Reading an antibody interface on a family 104 glycoside hydrolase

The surface this antibody covers combines a proline- and glycine-rich loop, a lysine-bearing strand and helices that present arginines. It belongs to a glycoside hydrolase family 104 protein from Betaproteobacteria, of which the sequence may be just one domain. All structures and binding outcomes here are computed, and none has been measured.

The target sequence is: MADTNVRAFLHVIRAGEGTADEDGYRRHFGGELFTDFSRHPNRAITKTLGDKQLTSTAAGAYQFLGRTWSECQAALNLPDFSPASQDLAAVFLIARRKGLEHAIAGRLEQAIAACANEWASLPGSPYGQPTKTLAQCHAVYKQHGGTYAPAASTLRRRSKQSRPTRQRWRRPRRPWNRTGFNSRRPTAAGLRERARPTLRCLATT

The starting antibody Fv is: VH: EVQLVESGGGLVQPGGSLRLSCAASGYTFSNYAINWVRQAPGKGLEWMGWIKADVGRIIYADSVKGRFTFSLDTSKSTAYLQMNSLRAEDTAVYYCARFYGKGSLDYWGQGTLVTVSS VL: DIQMTQSPSSLSASVGDRVTITCKASQNVYYELAWYQQKPGKAPKALIYSADELESGVPYRFSGSGSGTDFTLTISSLQPEDFATYYCQQTFSTTRTFGQGTKVEIK

Modelled complex:
Amino acid sequence: MADTNVRAFLHVIRAGEGTADEDGYRRHFGGELFTDFSRHPNRAITKTLGDKQLTSTAAGAYQFLGRTWSECQAALNLPDFSPASQDLAAVFLIARRKGLEHAIAGRLEQAIAACANEWASLPGSPYGQPTKTLAQCHAVYKQHGGTYAPAASTLRRRSKQSRPTRQRWRRPRRPWNRTGFNSRRPTAAGLRERARPTLRCLATT
Amino acid sequence: EVQLVESGGGLVQPGGSLRLSCAASGYTFSNYAINWVRQAPGKGLEWMGWIKADVGRIIYADSVKGRFTFSLDTSKSTAYLQMNSLRAEDTAVYYCARFYGKGSLDYWGQGTLVTVSS
Amino acid sequence: DIQMTQSPSSLSASVGDRVTITCKASQNVYYELAWYQQKPGKAPKALIYSADELESGVPYRFSGSGSGTDFTLTISSLQPEDFATYYCQQTFSTTRTFGQGTKVEIK
Repeated sequence: MADTNVRAFLHVIRAGEGTADEDGYRRHFGGELFTDFSRHPNRAITKTLGDKQLTSTAAGAYQFLGRTWSECQAALNLPDFSPASQDLAAVFLIARRKGLEHAIAGRLEQAIAACANEWASLPGSPYGQPTKTLAQCHAVYKQHGGTYAPAASTLRRRSKQSRPTRQRWRRPRRPWNRTGFNSRRPTAAGLRERARPTLRCLATT
Repeated sequence: EVQLVESGGGLVQPGGSLRLSCAASGYTFSNYAINWVRQAPGKGLEWMGWIKADVGRIIYADSVKGRFTFSLDTSKSTAYLQMNSLRAEDTAVYYCARFYGKGSLDYWGQGTLVTVSS
Repeated sequence: DIQMTQSPSSLSASVGDRVTITCKASQNVYYELAWYQQKPGKAPKALIYSADELESGVPYRFSGSGSGTDFTLTISSLQPEDFATYYCQQTFSTTRTFGQGTKVEIK
């Protein structure tokens, strides 16, 4: 089943990357369109960004660099650069950044923080590119049907020292991504893989 | 012209405190993370962390958590490094640097020397 | 934190030599690696980003290669101004850890 919160988060990314429109899946860095979905276009384009020129091969709805796309394509056995293949690759990158559990759960700001190293337009990105505000991201997320987890602060009160009495009636679940997503991502460089069970659910979207 | 200028270094006793400043000019300050990097005499570069104004995000290296605090004054385009409980091993040249794109620390200040000795 | 290990720690070379410095990451950083040059008494200068992209104004004798965990900086024909210490840095994670440095000295 396609995850509604993950889809809404994909729209947040697209809004920040300037690819939210109908033509977003076929947009180069700099805004020009391509027509061939058989492969990533891998075309280097130079654009002025801030006080420097930036040359990039970024393309598609999630502005995949050519080398990043090759890694995704190899890891997922993607047959083309179609919108469906692009969505799957974007989810793979979210998982690689440890944002997928947050996205599924509706912890939007945590998903944004996890993925800010992947997409420079996300709030809190360390890169020197313009970013969207959190308010803008929340608006897009809600517009596309995203829902929110219960407040995360209620789940982490036992880690603060303001209440020394420890209630141990609740065993923390092992975060499945600590062992399944943190280790061994397949790449074009032939990294050894551990099982990643959540990608199977997202491959049906 | 992009410029970063550190200031506030000097001699301080062990256990003391010192605040360093990094004044930035020539670019939109809030768009870039400011990284702090130090270098002990004769040693390599040690990344200490970064701070960015857009949502107030701060990342500390494990080696500096707890004793050192980053902050900003965006109205002055200035980043600050508050150092507390200083030790002799904190003796170093302290740099601030701007991170650009998915690339590198592209502009660095000249560095300011902090000496921790009695 | 991702640990970055450079080899060698130092080397001696003559003008005109080909110099190779390696950098190994403790985990996959894909292609997100930068190289810096530092001369005594000066701030570091960025040379390479994204493993193999030269910064503006950097001479073509500098080149980078590699991906994943293994990276190389090459100086094809060493010049007098290239005697310096070189650092790699991973730029993949939210941390930005440096290698320990490689000093290139005149023979």

HC and LC mark the antibody's heavy and light chains, each numbered sequentially, and residues without either label belong to the target. Each mutant is built on and compared with the current lead, initially the starting design.

What is the expected binding outcome of LC p.Thr91Ala? Probably unchanged binding. In CDR-L3, threonine only grazes target Tyr127, and alanine does likewise. The pose shifts, but the lost hydroxyl and methyl seem to contribute little. The substitution is not kept.

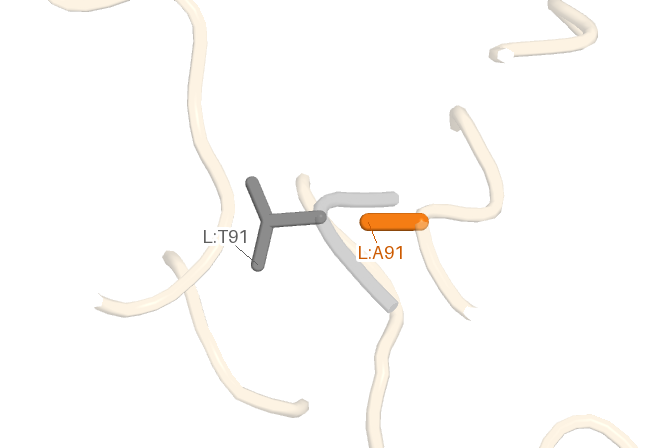
LC p.Thr91Ala, with no target residue near enough to draw; close-ups show the old side chain gray, the new one orange and target residues blue. Dashes in these pictures mark polar contacts in a single prediction; a bond that most other predictions lack is treated as absent in the text.

Is HC p.Ala33Ile together with HC p.Asp106Glu an upgrade? No, it is predicted to be a large downgrade. In CDR-H1, isoleucine rests against target Pro126 as alanine does. In CDR-H3, glutamate preserves the salt bridge to target Lys52 but loses aspartate's packing there. Meanwhile HC Trp50 leaves Pro126 and HC Arg57 leaves Gly124. Extra bulk may displace the antibody from this loop, though neither substitution can be blamed alone.

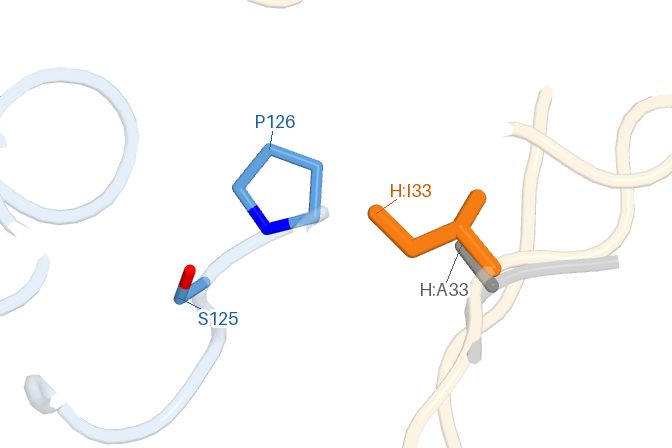
HC p.Ala33Ile beside target Ser125 and Pro126.

Does LC p.Tyr30Asp improve binding, or is it a liability? It is predicted to be a serious liability. The CDR-L1 tyrosine lies against target Arg96. Aspartate forms a salt bridge with that arginine but also brings negative charge close to Glu71. Repulsion and the loss of the ring's broad surface plausibly outweigh the new pairing.

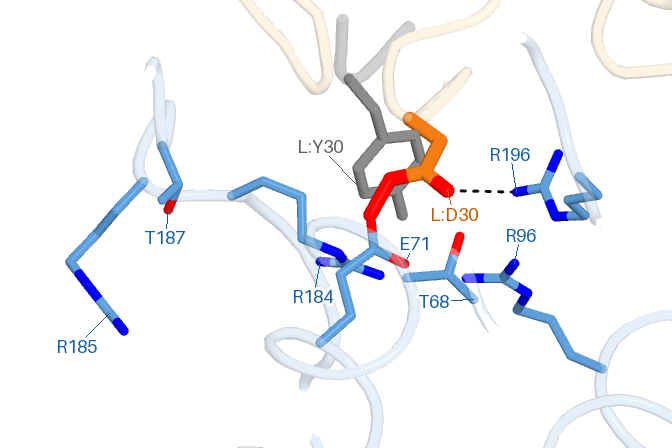
LC p.Tyr30Asp with target residues including Thr68, Glu71 and Arg96.

Would HC p.Val55Ile with HC p.Gly101Phe help or hurt the interaction? The prediction is that they help. In CDR-H2, isoleucine retains valine's contacts with target Pro123 and Leu134 and adds Gly124. In CDR-H3, glycine hardly reaches the target, whereas phenylalanine nestles against Leu49, Leu54, Tyr127, Gly128 and Gln129, although HC Lys102 loses its packing on Tyr127. Covering this partly hydrophobic patch is an attractive explanation, but the substitutions are not tested separately. Both enter the current lead.

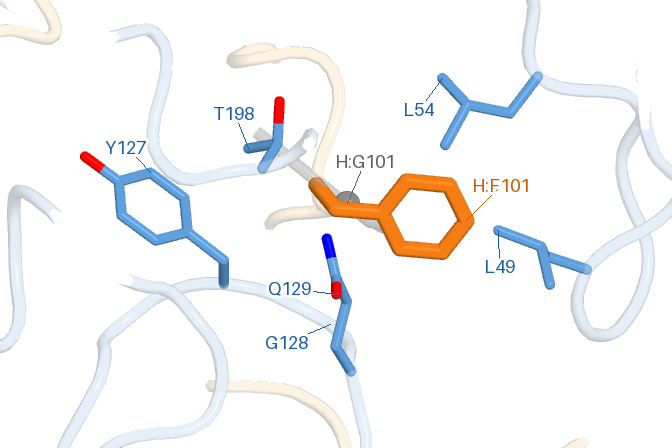
HC p.Gly101Phe among target Leu49, Leu54, Tyr127, Gly128 and Gln129.

Does the LC p.Tyr31Asn mutant retain less affinity than the current lead? Yes, it is expected to retain less. This CDR-L1 tyrosine contacts target Arg67 and Arg196, while the shorter asparagine keeps only Arg67. An aromatic face suits the flat, charged end of arginine, and a small amide is probably a poor replacement.

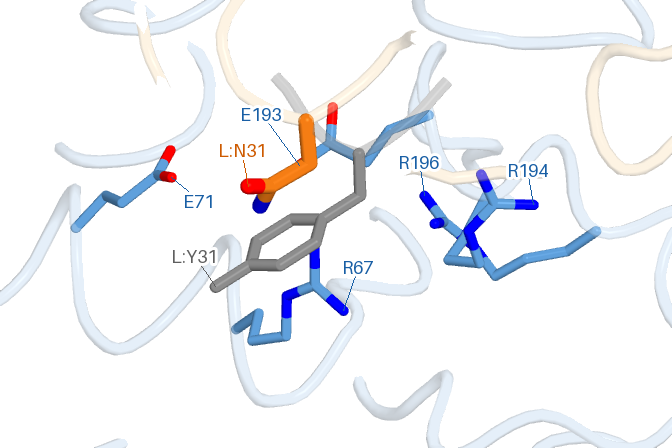
LC p.Tyr31Asn near target Arg67, Glu71, Arg194 and Arg196.

What is the expected binding outcome of HC p.Phe99Met? Probably improved binding. Both side chains at this CDR-H3 position pack against target Pro126 and Tyr127, so the local contacts do not explain the gain. Flexible methionine may let the interface settle: in the shifted pose, HC Asn31 gains a backbone hydrogen bond with Gly128 and LC Tyr30 reaches Glu71. This mutant becomes the current lead.

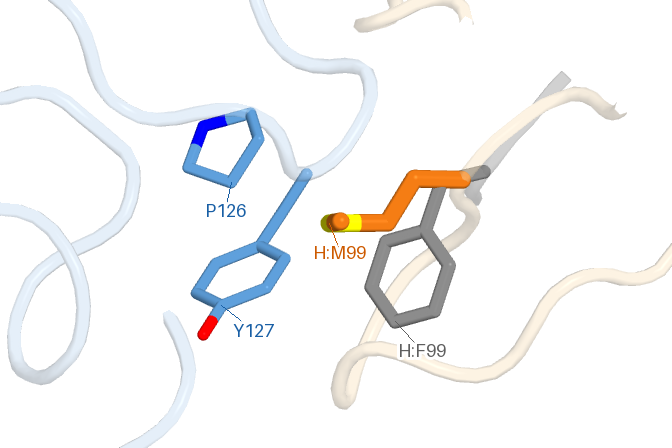
HC p.Phe99Met beside target Pro126 and Tyr127.

Is HC p.Asn31Phe an upgrade? No, it is modelled as more of a sidegrade. The CDR-H1 hydrogen bond to target Gly128 survives, as it joins backbone to backbone. The ring extends the packing from Gly128 to Gln129 and Pro130, but LC Tyr30 loses Glu71, perhaps cancelling the benefit. Asparagine stays.

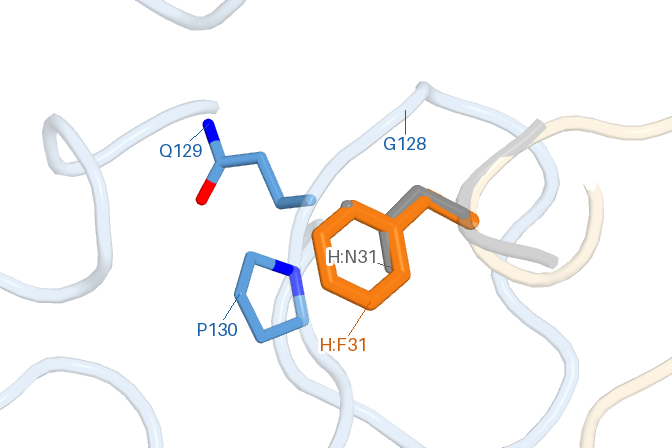
HC p.Asn31Phe alongside target Gly128, Gln129 and Pro130.

Does HC p.Asp54Ile improve binding, or is it a liability? By prediction, it is a major liability. This CDR-H2 aspartate hydrogen-bonds to the backbone of target Gly124 and to Thr131. Isoleucine's side chain can form neither bond and merely brushes Gly124, and HC Asn31 also lets go of Gly128. The aspartate appears to anchor the antibody on this loop.

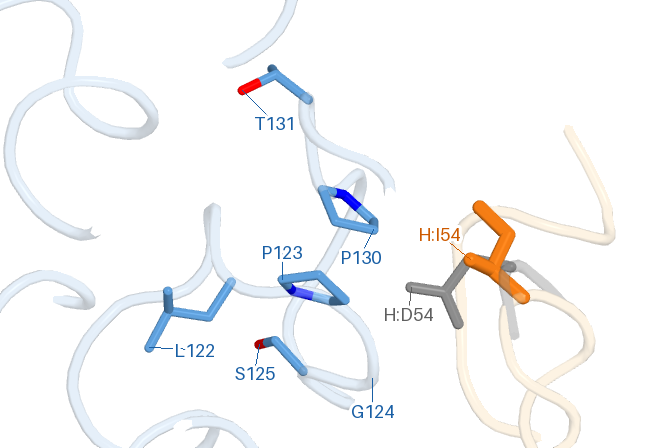
HC p.Asp54Ile near target Pro123, Gly124, Ser125 and Thr131.

Would HC p.Lys102Arg help or hurt the interaction? Neither, really, according to the prediction. In the current lead this CDR-H3 lysine rests against target Arg196. Arginine keeps the positive charge but only skims residues such as Leu65 and Tyr127. The position seems to carry little of the interface, and lysine remains.

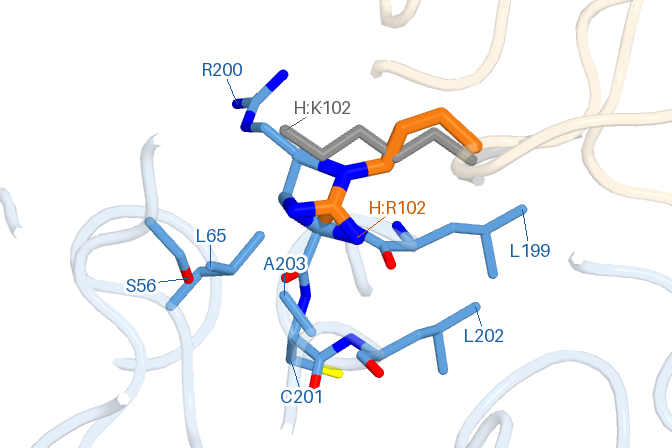
HC p.Lys102Arg with target residues including Ser56, Leu65, Leu202 and Ala203.

Does the HC p.Arg57Tyr mutant retain less affinity than the current lead? Yes, its predicted affinity is lower. The CDR-H2 arginine packs against target Ala113 and Gly124 and hydrogen-bonds to both backbones. Tyrosine keeps only the Gly124 packing, while HC Ile55 loses Leu134 and LC Tyr30 loses Glu71. A rigid ring apparently cannot replace arginine's long reach and hydrogen-bond donors.

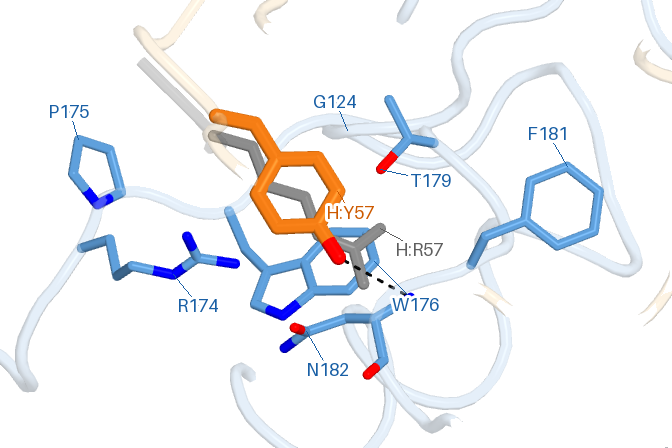
HC p.Arg57Tyr, with the old binder overlaid on the new pose, near target residues including Gly124, Pro175 and Trp176.

What is the expected binding outcome of LC p.Ser50Trp? Probably improved binding. In CDR-L2, serine offers a backbone hydrogen bond to target Arg67. Tryptophan preserves it and spreads over Leu65, Glu193 and Arg194, with the pose holding steady. LC Tyr31 gains a hydrogen bond to Thr68, and LC Arg96 gains one to Tyr127. These gains presumably outweigh a lost salt bridge between LC Glu55 and Lys52, and the new proximity of HC Asp106 to the like-charged Asp51. Tryptophan joins the current lead.

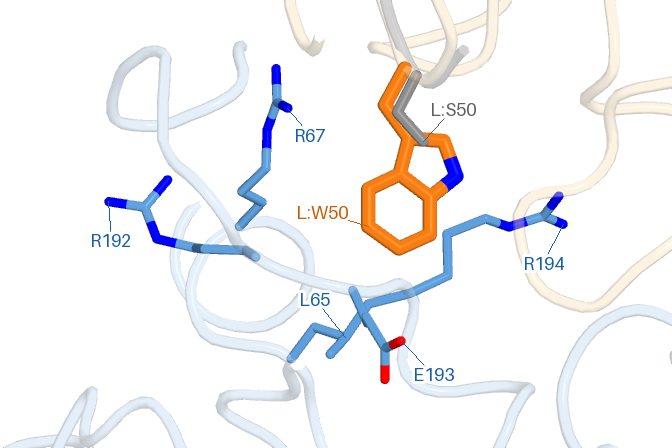
LC p.Ser50Trp, with the old binder overlaid on the new pose, beside target Leu65, Arg67, Glu193 and Arg194.

Is LC p.Arg96Trp an upgrade? No, the prediction is a downgrade. This CDR-L3 arginine hydrogen-bonds to target Tyr127, and tryptophan trades that bond for packing on Pro126. The pose moves, and HC Val2 loses Asp51. The polar link seems worth more than further covering a proline that the heavy chain already contacts.

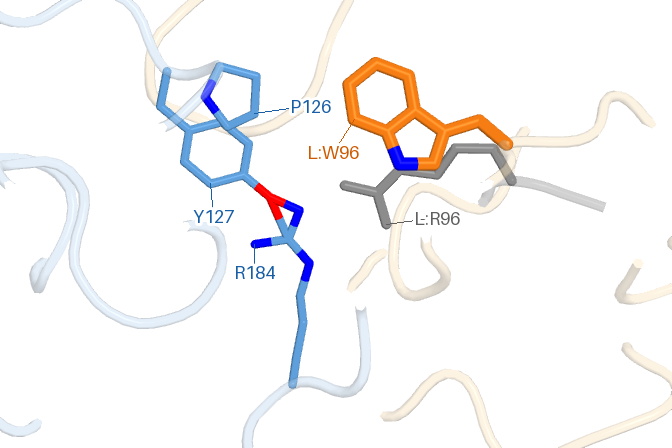
LC p.Arg96Trp near target Pro126, Tyr127 and Arg184.

Does HC p.Tyr100His with HC p.Lys102Gln improve binding, or is it a liability? Neither; the pair is predicted to be neutral. In CDR-H3, histidine packs against target Lys52 as tyrosine does and adds a hydrogen bond to it. Glutamine, like the lysine it replaces, has only glancing contact with Leu54. The added bond may merely replace bonds to water, or the substitutions may offset each other. Neither is kept.

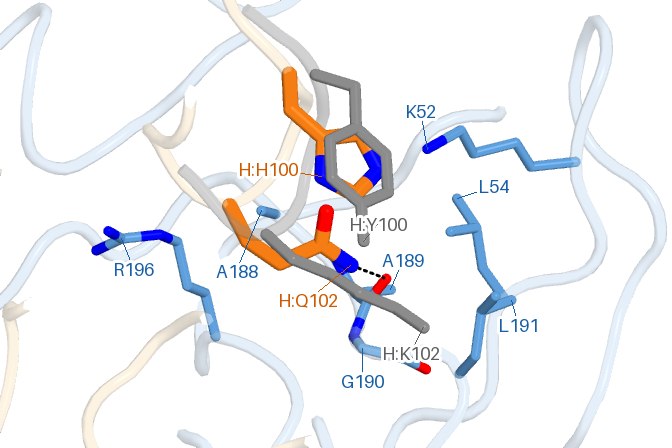
HC p.Tyr100His and HC p.Lys102Gln with target residues including Lys52, Leu54 and Arg196.

Would HC p.Asp54Tyr with HC p.Phe101Met help or hurt the interaction? They are expected to hurt badly. Tyrosine gives up aspartate's hydrogen bonds to target Gly124 and Thr131, instead touching Thr133 and bonding to the Leu134 backbone. Methionine retains phenylalanine's contacts with Leu49, Leu54 and Gln129, and exchanges Gly128 for packing and a backbone hydrogen bond at Tyr127. Given the earlier isoleucine result, losing HC Asp54 is the likelier cause, though methionine's share is unknown.

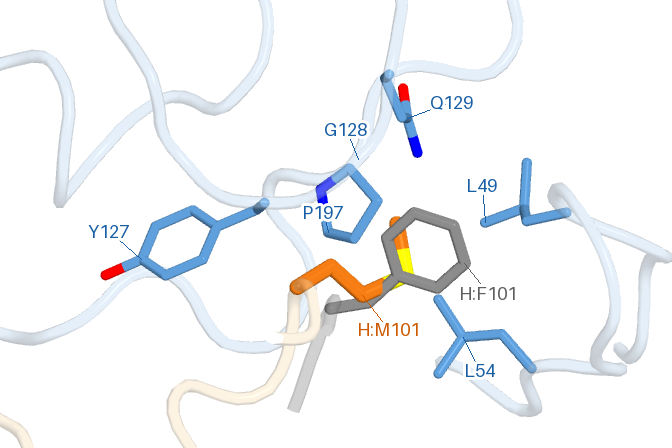
HC p.Phe101Met among target Leu49, Leu54, Tyr127, Gly128 and Gln129.

The best design overall carries HC p.Val55Ile, HC p.Phe99Met, HC p.Gly101Phe and LC p.Ser50Trp. It is predicted to bind far better than the starting antibody, and its interface is modelled with confidence.

Its sequence is: VH: EVQLVESGGGLVQPGGSLRLSCAASGYTFSNYAINWVRQAPGKGLEWMGWIKADIGRIIYADSVKGRFTFSLDTSKSTAYLQMNSLRAEDTAVYYCARMYFKGSLDYWGQGTLVTVSS VL: DIQMTQSPSSLSASVGDRVTITCKASQNVYYELAWYQQKPGKAPKALIYWADELESGVPYRFSGSGSGTDFTLTISSLQPEDFATYYCQQTFSTTRTFGQGTKVEIK

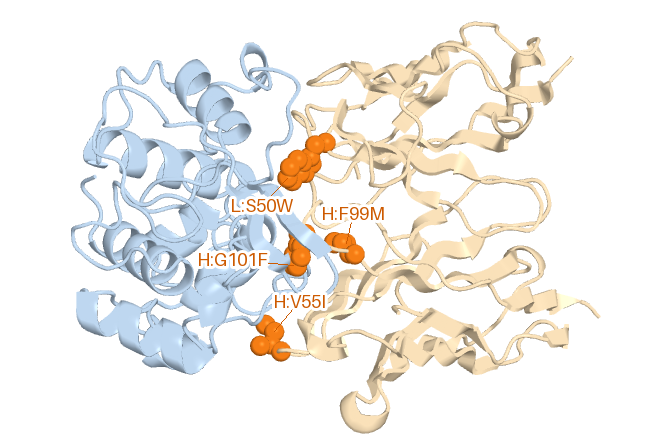
The final complex, with the target pale blue, the binder pale orange and side chains that differ from the start as orange spheres.

So what does this target want from a binder? Along its loop from Pro123 to Thr131, the predictions favor polar anchors at HC Asp54, HC Arg57 and LC Arg96, with flexible, hydrophobic HC Met99 against Pro126 and Tyr127. They favor HC Phe101 by the target's leucines together with HC Ile55, and aromatic surfaces at LC Tyr30, LC Tyr31 and LC Trp50 against the arginine-rich region. LC position 91 and HC positions 31, 100 and 102 look tolerant of the changes tried.

The predictions argue against trading the polar anchors for bulky hydrophobic or aromatic side chains, shrinking the CDR-L1 tyrosines, placing an acid near target Glu71, and enlarging HC Ala33 and HC Asp106 together. Added bulk looks most useful where a small residue leaves target surface uncovered and the anchoring hydrogen bonds can stay in place.